# Mutational analysis of a minibinder against DinB

The target is the damage-inducible protein DinB from Bacillaceae.

Target sequence: MESRMIRALFEYNWKIREKWFAWCRQIPEEALLKERKGGYKGFLQTLFHIVDVEQRWLSGLLNNEVIKYNFADFDSLEAIIKFSRETQKCFITFFNNYTQERGTQILNAVNKNGENVAYLYIEILLHLAVHESHHVGQMSVWAREIGKEPVTANLIGLNVFNNEDWKY

Starting binder sequence: MTFEEILALYTSDRARDALRRARERPGFTAEMKRNEHGIRYAQARYERNGEERSFEVYPNYVDDDQ

Folding the sequences together gives this model.
Amino acid sequence: MESRMIRALFEYNWKIREKWFAWCRQIPEEALLKERKGGYKGFLQTLFHIVDVEQRWLSGLLNNEVIKYNFADFDSLEAIIKFSRETQKCFITFFNNYTQERGTQILNAVNKNGENVAYLYIEILLHLAVHESHHVGQMSVWAREIGKEPVTANLIGLNVFNNEDWKY
Amino acid sequence: MTFEEILALYTSDRARDALRRARERPGFTAEMKRNEHGIRYAQARYERNGEERSFEVYPNYVDDDQ
């Protein structure tokens, strides 16, 4: 049950993210790169940040070394889309082996301030779900500021429990 | 340190493949560094479309920035 609910949150985020990718294709690249007030200061910068954070935490959950990328390597929509879809494939594989017992595992690591930290796997997964939704909210504000209708935030109606790639 | 010595510090396929792919690009360099809190990492630099790019590879690290 826990596994199914977490997967539904990631399915929601990935479906909304893909809609934001389609939305971005209709926007001049200069406007997608333009520095804006708040958050990560632009559409592409925010989408890159979302995916880079997702891949870094996944590396921690897999006990892998962590790669920190720079936006300069991903400063086009198509580069970010490729990055997102590659990361998603890795997450689907992780979820196919996820159990409730694995959710109680603890990641022991060092944070950016040199402090030892210990985080539950389930807390990391919930953080990723919430983190993306927070950043997507800012993109909706910028979309309206440039006279465009933002992508829906609705989870209801997206069929987030019907992904055939998941194993229940 | 040589590239092979740096590569030997990392064990995951993802980290090793990232370093190998960057090595195939023009202008590639790699260097072991420490951040202000003593955390060791590899910085890879390379060129793409005439512009310098970089990424960092950390061992046991989390960045909990928002």
């Amino acid at each position: 049950m826990e596994s199914r609910m977490i997967r539904a949150l990631f399915e929601y985020n990935w479906k909304i993210r893909e809609k934001w990718f389609a939305w971005c294709r209709q926007i001049p690249e200069e406007a997608l790169l333009k520095e804006r007030k708040g958050g990560y200061k632009g559409f592409l910068q925010t989408l890159f940040h979302i995916v880079d954070v997702e891949q870094r935490w996944l590396s921690g959950l897999l006990n892998n070394e962590v790669i920190k990328y720079n936006f300069a390597d991903f400063d086009s929509l198509e580069a970010i889309i490729k990055f997102s879809r590659e990361t998603q494939k890795c997450f689907i594989t992780f979820f196919n082996n996820y159990t409730q017992e694995r959710g109680t595992q603890i990641l022991n690591a060092v944070n950016k301030n040199g402090e030892n930290v210990a985080y539950l796997y389930i807390e990391i997964l919930l953080h990723l779900a919430v983190h993306e939704s927070h950043h997507v909210g800012q993109m909706s504000v910028w979309a309206r500021e440039i006279g465009k209708e933002p992508v829906t935030a609705n989870l209801i109606g997206l069929n987030v429990f019907n992904n055939e790639d998941w194993k229940y | 340190m040589t590239f092979e010595e740096i590569l030997a510090l990392y064990t995951s396929d993802r980290a090793r493949d990232a370093l190998r792919r960057a090595r195939e690009r023009p202008g590639f360099t790699a260097e072991m560094k420490r951040n202000e809190h003593g955390i060791r990492y590899a910085q890879a630099r390379y060129e793409r479309n005439g512009e310098e790019r970089s990424f960092e590879v950390y061992p046991n690290y989390v960045d909990d920035d928002q």

All structures and effects on binding are computed predictions, presumably reasonable but never measured.

## Round 1: V62->K and Q66->V

With V62->K and Q66->V, the binder is predicted to hold the target far less firmly. In the binder's tail, V62 rests against target W57, A109 and N111 and pairs its backbone with V110. Lysine keeps only A109 of these, shifting toward target G60 and L107, and its charge probably suits this largely nonpolar site poorly. V66 loses backbone hydrogen bonds to target H49 and H135.

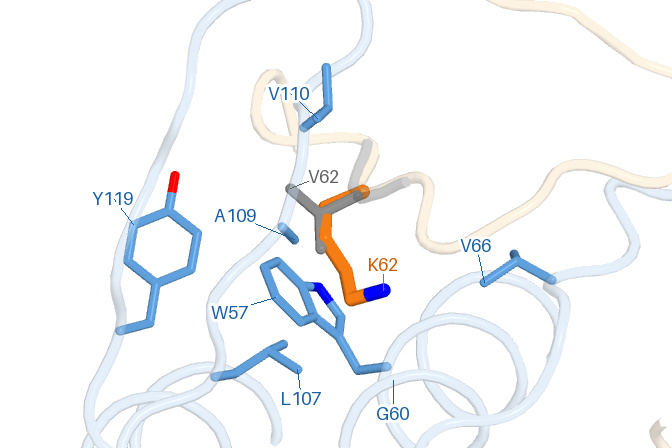
V62->K near target W57, A109 and V110, with the old side chain gray, the new one orange and target residues blue. Each close-up shows one of several predicted models, with close polar atoms joined by dashes; the discussion ignores those that don't recur across predictions.

## Round 2: S54->K, F55->L and E56->D

S54->K, F55->L and E56->D likely give a much poorer binder than the working design, still the starting sequence. In the binder's third strand, S54 hydrogen-bonds to target N70, F55 covers target I67 and Y69, and E56 pairs with the backbone of target K68. The variant cannot be placed reliably, so its contacts offer no explanation.

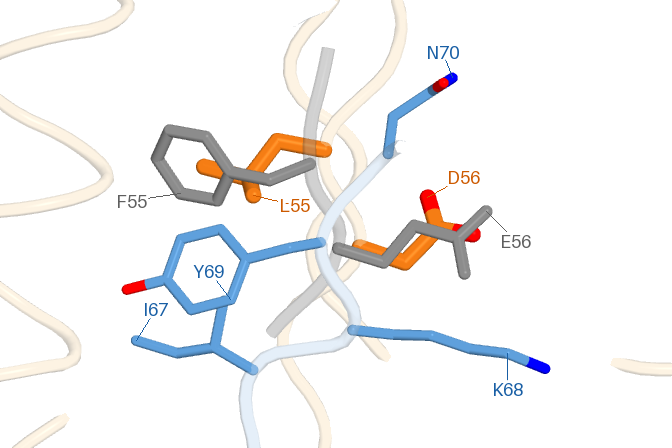
F55->L and E56->D beside target I67, K68, Y69 and N70.

## Round 3: T11->P, R14->M and S54->F

The combination of T11->P, R14->M and S54->F is probably a worse binder. Loop residue T11 loses its hydrogen bonds to target E65, helix residue R14 its bond to target Q55, and S54 its bonds to target N70. None of the new side chains can donate a hydrogen bond, which may explain the decline.

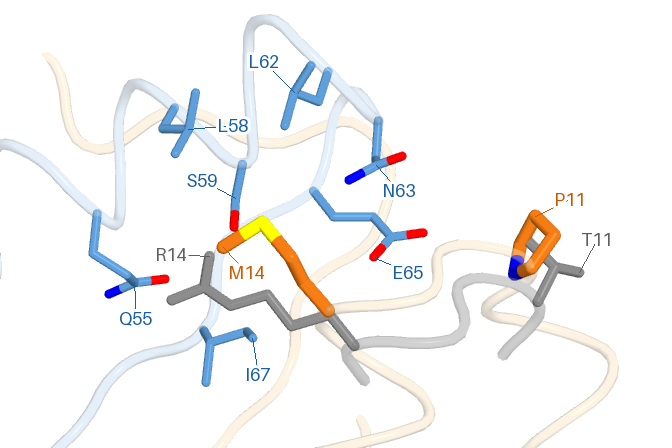
R14->M and T11->P near target Q55, S59, E65 and I67.

## Round 4: R53->N and D65->F

Relative to the working design, R53->N and D65->F weaken the predicted association. In the third strand, asparagine still touches target D73 but lacks arginine's salt bridge to it and hydrogen bond to A72. In the tail, phenylalanine gives up a salt bridge to target K112 and only grazes H127 and H131. Either lost charge pair could contribute.

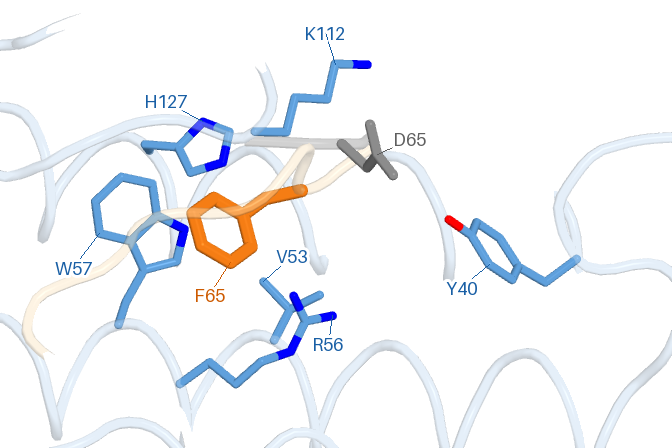
D65->F with target K112 and H127.

## Round 5: F55->Y and D63->E

With F55->Y and D63->E, the binder is expected to grip the target much less firmly. Beforehand, F55 lies against target I67 and Y69, and tail residue D63 forms salt bridges with target R56 and K68. Both mutations are conservative, yet no dependable binding arrangement emerges, and their effects cannot be separated.

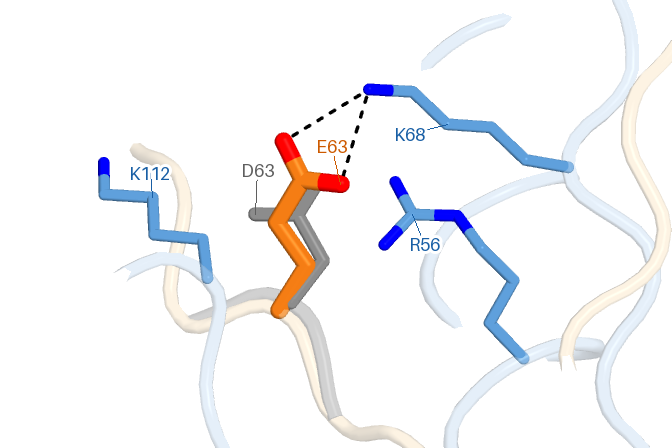
D63->E near target R56, K68 and K112.

## Round 6: P59->K and D64->E

P59->K and D64->E likely make a better binder than the working design. At the end of the third strand, lysine replaces a marginal proline contact with a salt bridge to target E65. E64 trades aspartate's salt bridge to target K112 for packing and hydrogen bonds with N111 and Y119, plausibly through its longer reach. Both mutations are carried forward.

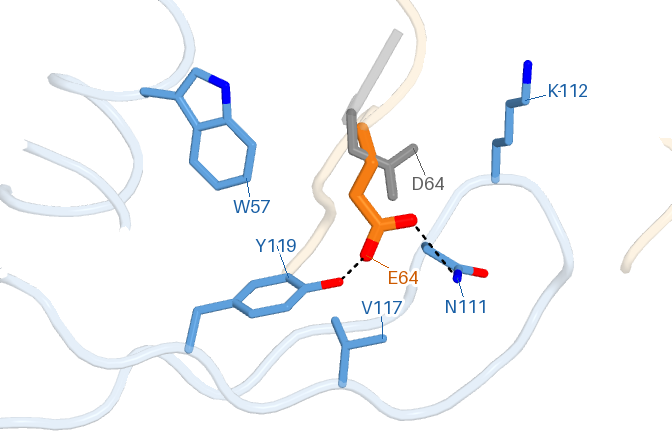
D64->E among target N111, K112 and Y119.

## Round 7: E56->Y and V57->W

The pair E56->Y and V57->W probably makes a far worse binder. E56 pairs with the backbone of target K68, and V57 sits against target I67. Bulky aromatics may disturb this strand pairing, but the variant's placement is too uncertain to tell.

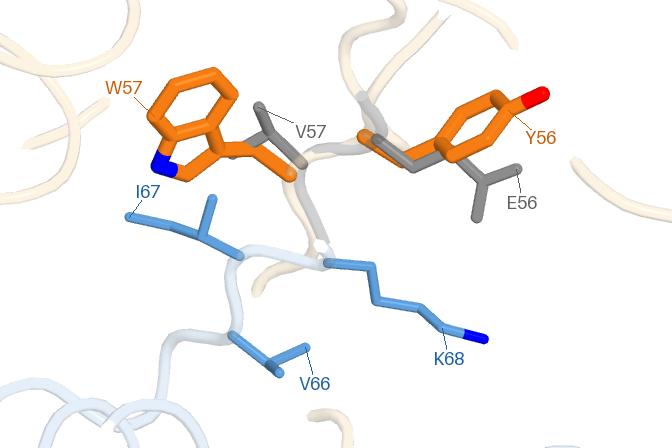
E56->Y and V57->W beside target V66, I67 and K68.

## Round 8: Y10->D and N60->Y

Compared with the working design, Y10->D and N60->Y greatly weaken the modelled association. Loop residue Y10 leans on target E65, whereas aspartate makes no lasting contact, and the binder's neighboring T11 loses its hydrogen bonds to E65. Charge repulsion is a plausible cause. Y60 keeps the backbone bonds to target N64 and V110 but loses asparagine's additional bond to N64.

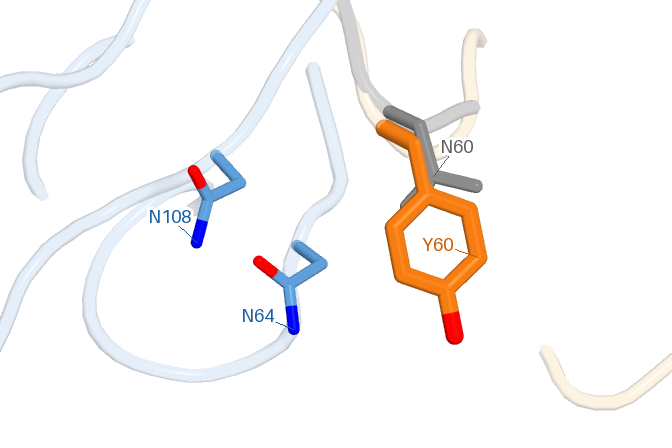
N60->Y near target N64 and N108.

## Round 9: N60->Y, Y61->Q and V62->N

With N60->Y, Y61->Q and V62->N, the binder holds the target less firmly in the prediction. The tail rearranges: Q61 takes over V62's contact with target W57 and its backbone pairing with V110, leaving the binder's N62 scarcely engaged. Y60 lies along target V110 to K112 without its former backbone bonds.

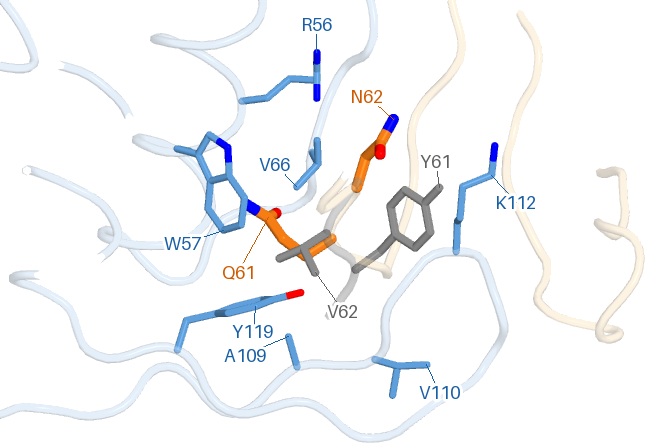
Y61->Q and V62->N near target W57, V110 and K112.

## Round 10: A18->L and R48->K

A18->L and R48->K likely leave the binder on par with the working design. Leucine reaches from the second helix onto target I67 and Y69, while lysine in the second strand loses arginine's salt bridge and hydrogen bond to target D73. Gain and loss may cancel, and neither mutation is kept.

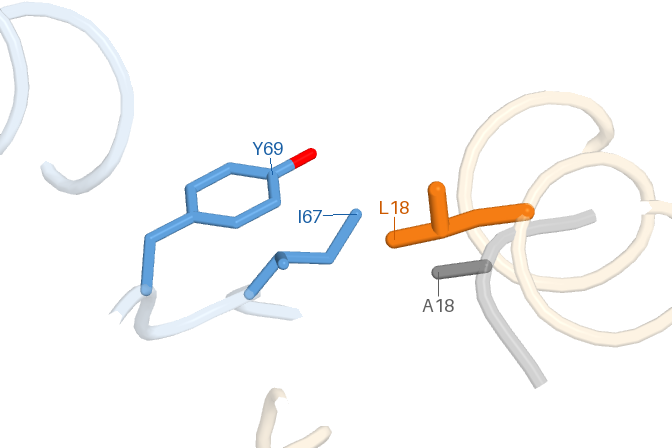
A18->L beside target I67 and Y69.

## Round 11: T11->S, E51->K and E52->P

Together, T11->S, E51->K and E52->P probably yield a better binder. Serine preserves threonine's hydrogen bonds to target E65, and third-strand positions 51 and 52 have no stable target contact before or after. The tail gains backbone hydrogen bonds to target H49, R56 and H131, but contacts at the mutated sites do not explain the improvement. All three enter the working design.

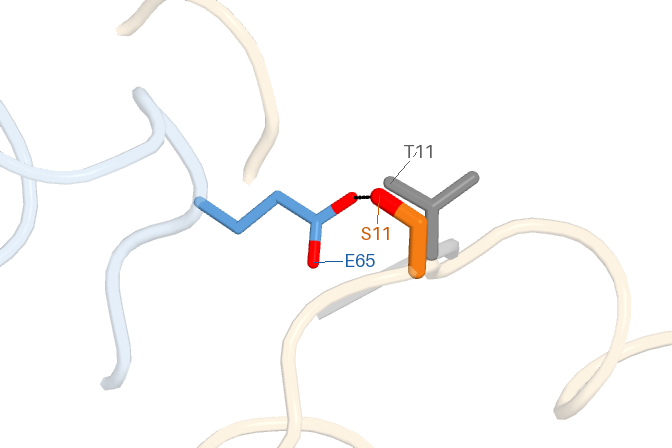
T11->S beside target E65.

## Round 12: S12->Y and D65->Y

Relative to the working design, S12->Y and D65->Y weaken the computed association. Loop residue Y12 retains the backbone hydrogen bond to target E65 but loses the one from serine's side chain, perhaps because its hydroxyl sits farther out. Binder position 65 goes from brushing target Y40 to having no persistent contact.

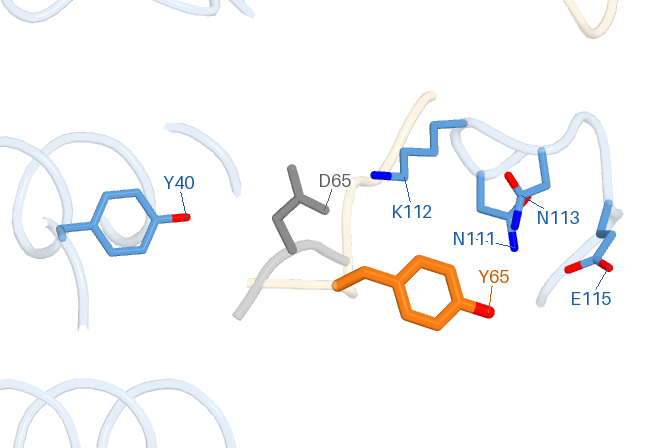
D65->Y with target Y40, K112 and N113.

## Round 13: R14->K, I39->V and Q66->S

With R14->K, I39->V and Q66->S, the binder is predicted to hold the target about as firmly. K14 maintains hydrogen bonds to target Q55 and S59, while the shorter V39 in the second strand largely withdraws from target V110 and K112. S66 exchanges backbone bonds to target H49, H131 and H135 for contacts with V53, R56 and H127. None is kept.

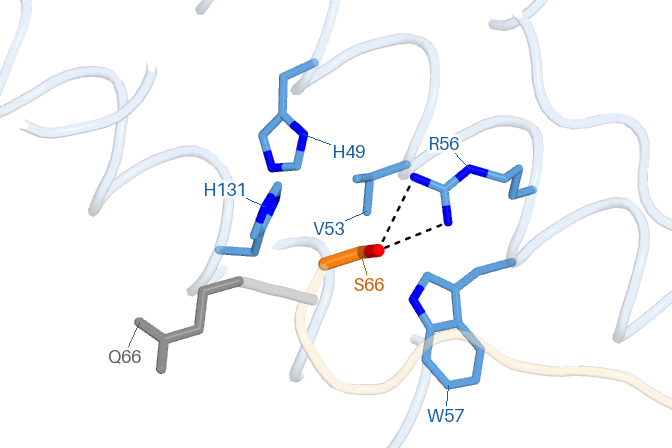
Q66->S among target H49, V53, R56 and H131.

## Round 14: F55->R and E64->D

F55->R and E64->D likely produce a poorer binder than the working design. R55 gains a salt bridge to target D73 but leaves I67. D64 still touches target W57 but no longer engages N111 or Y119. The new charge pair apparently cannot offset these losses.

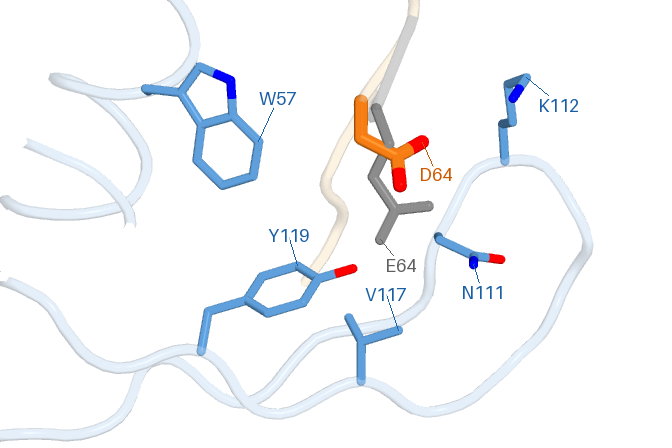
E64->D near target W57, N111 and Y119.

## Round 15: I39->V and Q66->S

The pair I39->V and Q66->S is probably a neutral change. V39 again loosens contact with target V110 and K112, and S66 rests on target V53 without the histidine bonds. Comparison with round 13 suggests that R14->K also matters little. The working design is unchanged.

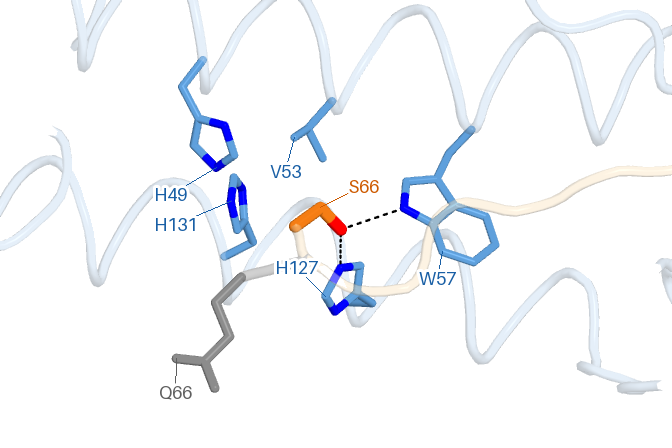
Q66->S near target H49, V53, H127 and H131.

## Round 16: R53->F, F55->V and V62->L

Against the working design, R53->F, F55->V and V62->L sharply weaken the predicted association. F53 cannot form a salt bridge with target D73, and V55 reaches target Y69 but not I67. L62 stays on target W57 but moves from A109 and N111 toward V66 and L107. Shape, as well as hydrophobicity, may matter at binder positions 55 and 62.

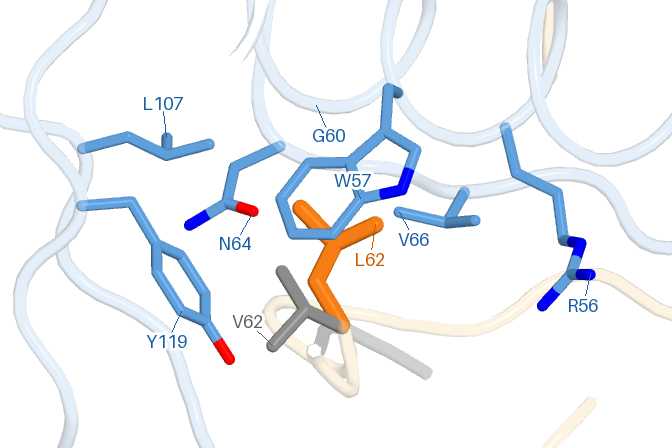
V62->L among target W57, V66, L107 and Y119.

## Round 17: R53->G and D63->E

With R53->G and D63->E, the binder is expected to hold the target more firmly. Glycine gives up arginine's bonds to target A72 and D73, but the binder's Y46 and R48 gain contacts there, possibly using the vacated space. E63 loses a backbone bond to target R56, keeps the K68 salt bridge and adds packing against K68 and K112. Both are carried forward. This points to F55->Y as the likelier problem in round 5, although the background differs.

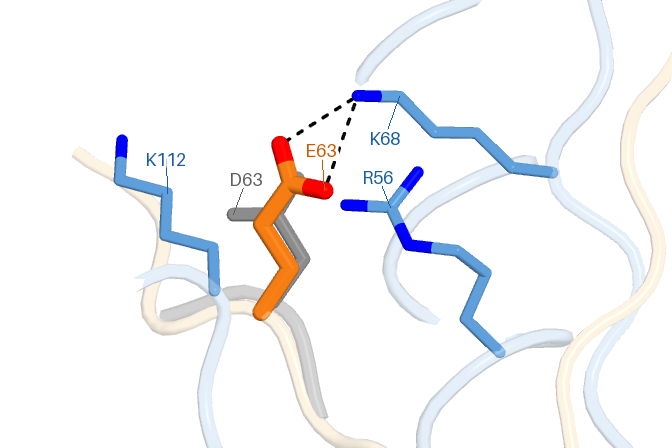
D63->E beside target R56, K68 and K112.

## Round 18: Y10->R and S54->P

Y10->R and S54->P likely give a far poorer binder than the working design. Y10 contacts target E65, and S54 hydrogen-bonds to target N70 and D73. Proline might distort the strand here, but without a trustworthy model of the complex the cause remains open.

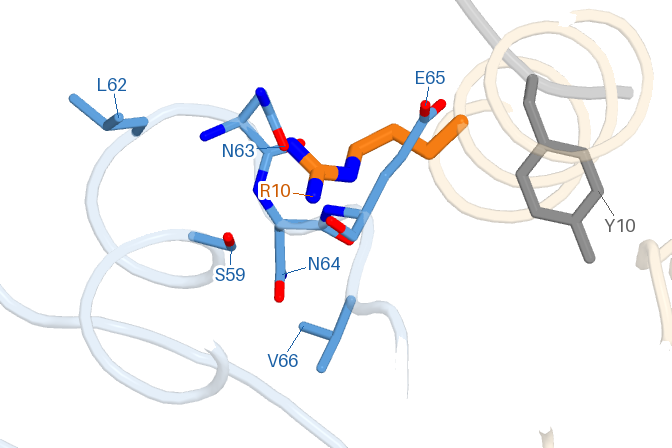
Y10->R, with the variant overlaid on the earlier design's pose, near target N63, N64 and E65.

## Final design

The best design comes from round 17 and is predicted to bind far better than the start, with a confidently modelled interface. It carries T11->S, E51->K, E52->P, R53->G, P59->K, D63->E and D64->E.

Final binder sequence: MTFEEILALYSSDRARDALRRARERPGFTAEMKRNEHGIRYAQARYERNGKPGSFEVYKNYVEEDQ

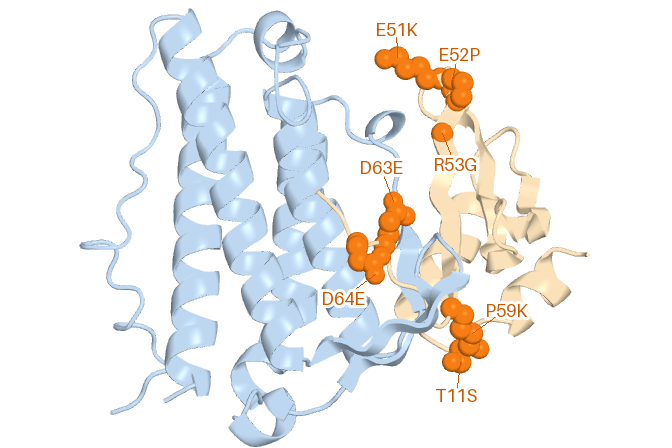
The final complex, with the target pale blue, the binder pale orange and side chains that differ from the start as orange spheres.

## What DinB wants from a binder

Because mutations come in groups, preferences at single positions are inferences. The predictions favor a binder strand whose E56 and Y58 pair with the backbone of target K68 and V66. Along it, they favor a small hydrogen-bonding serine at 54, phenylalanine at 55 over target I67 and Y69, and a compact valine at 57.

Target E65 is best served by the binder's aromatic Y10, small hydroxyl side chains at 11 and 12, and a positive K59. Arginine or lysine at binder position 14 suits target Q55 and S59. Binder Y46 and R48 can engage target D73, making arginine at 53 dispensable.

In the tail, the predictions favor N60 and a small, branched V62, both paired with the backbone of target V110, with the valine against W57 and A109. Glutamate is favored at binder position 63 for target K68, and at 64 for target N111 and Y119. Binder positions 39 and 66 tolerate valine and serine, respectively.

The predictions argue against charge at binder positions 10 or 62, bulky aromatics at 56 and 57 together, and replacing S54, F55, N60 or V62, since every variant with such a change fares worse.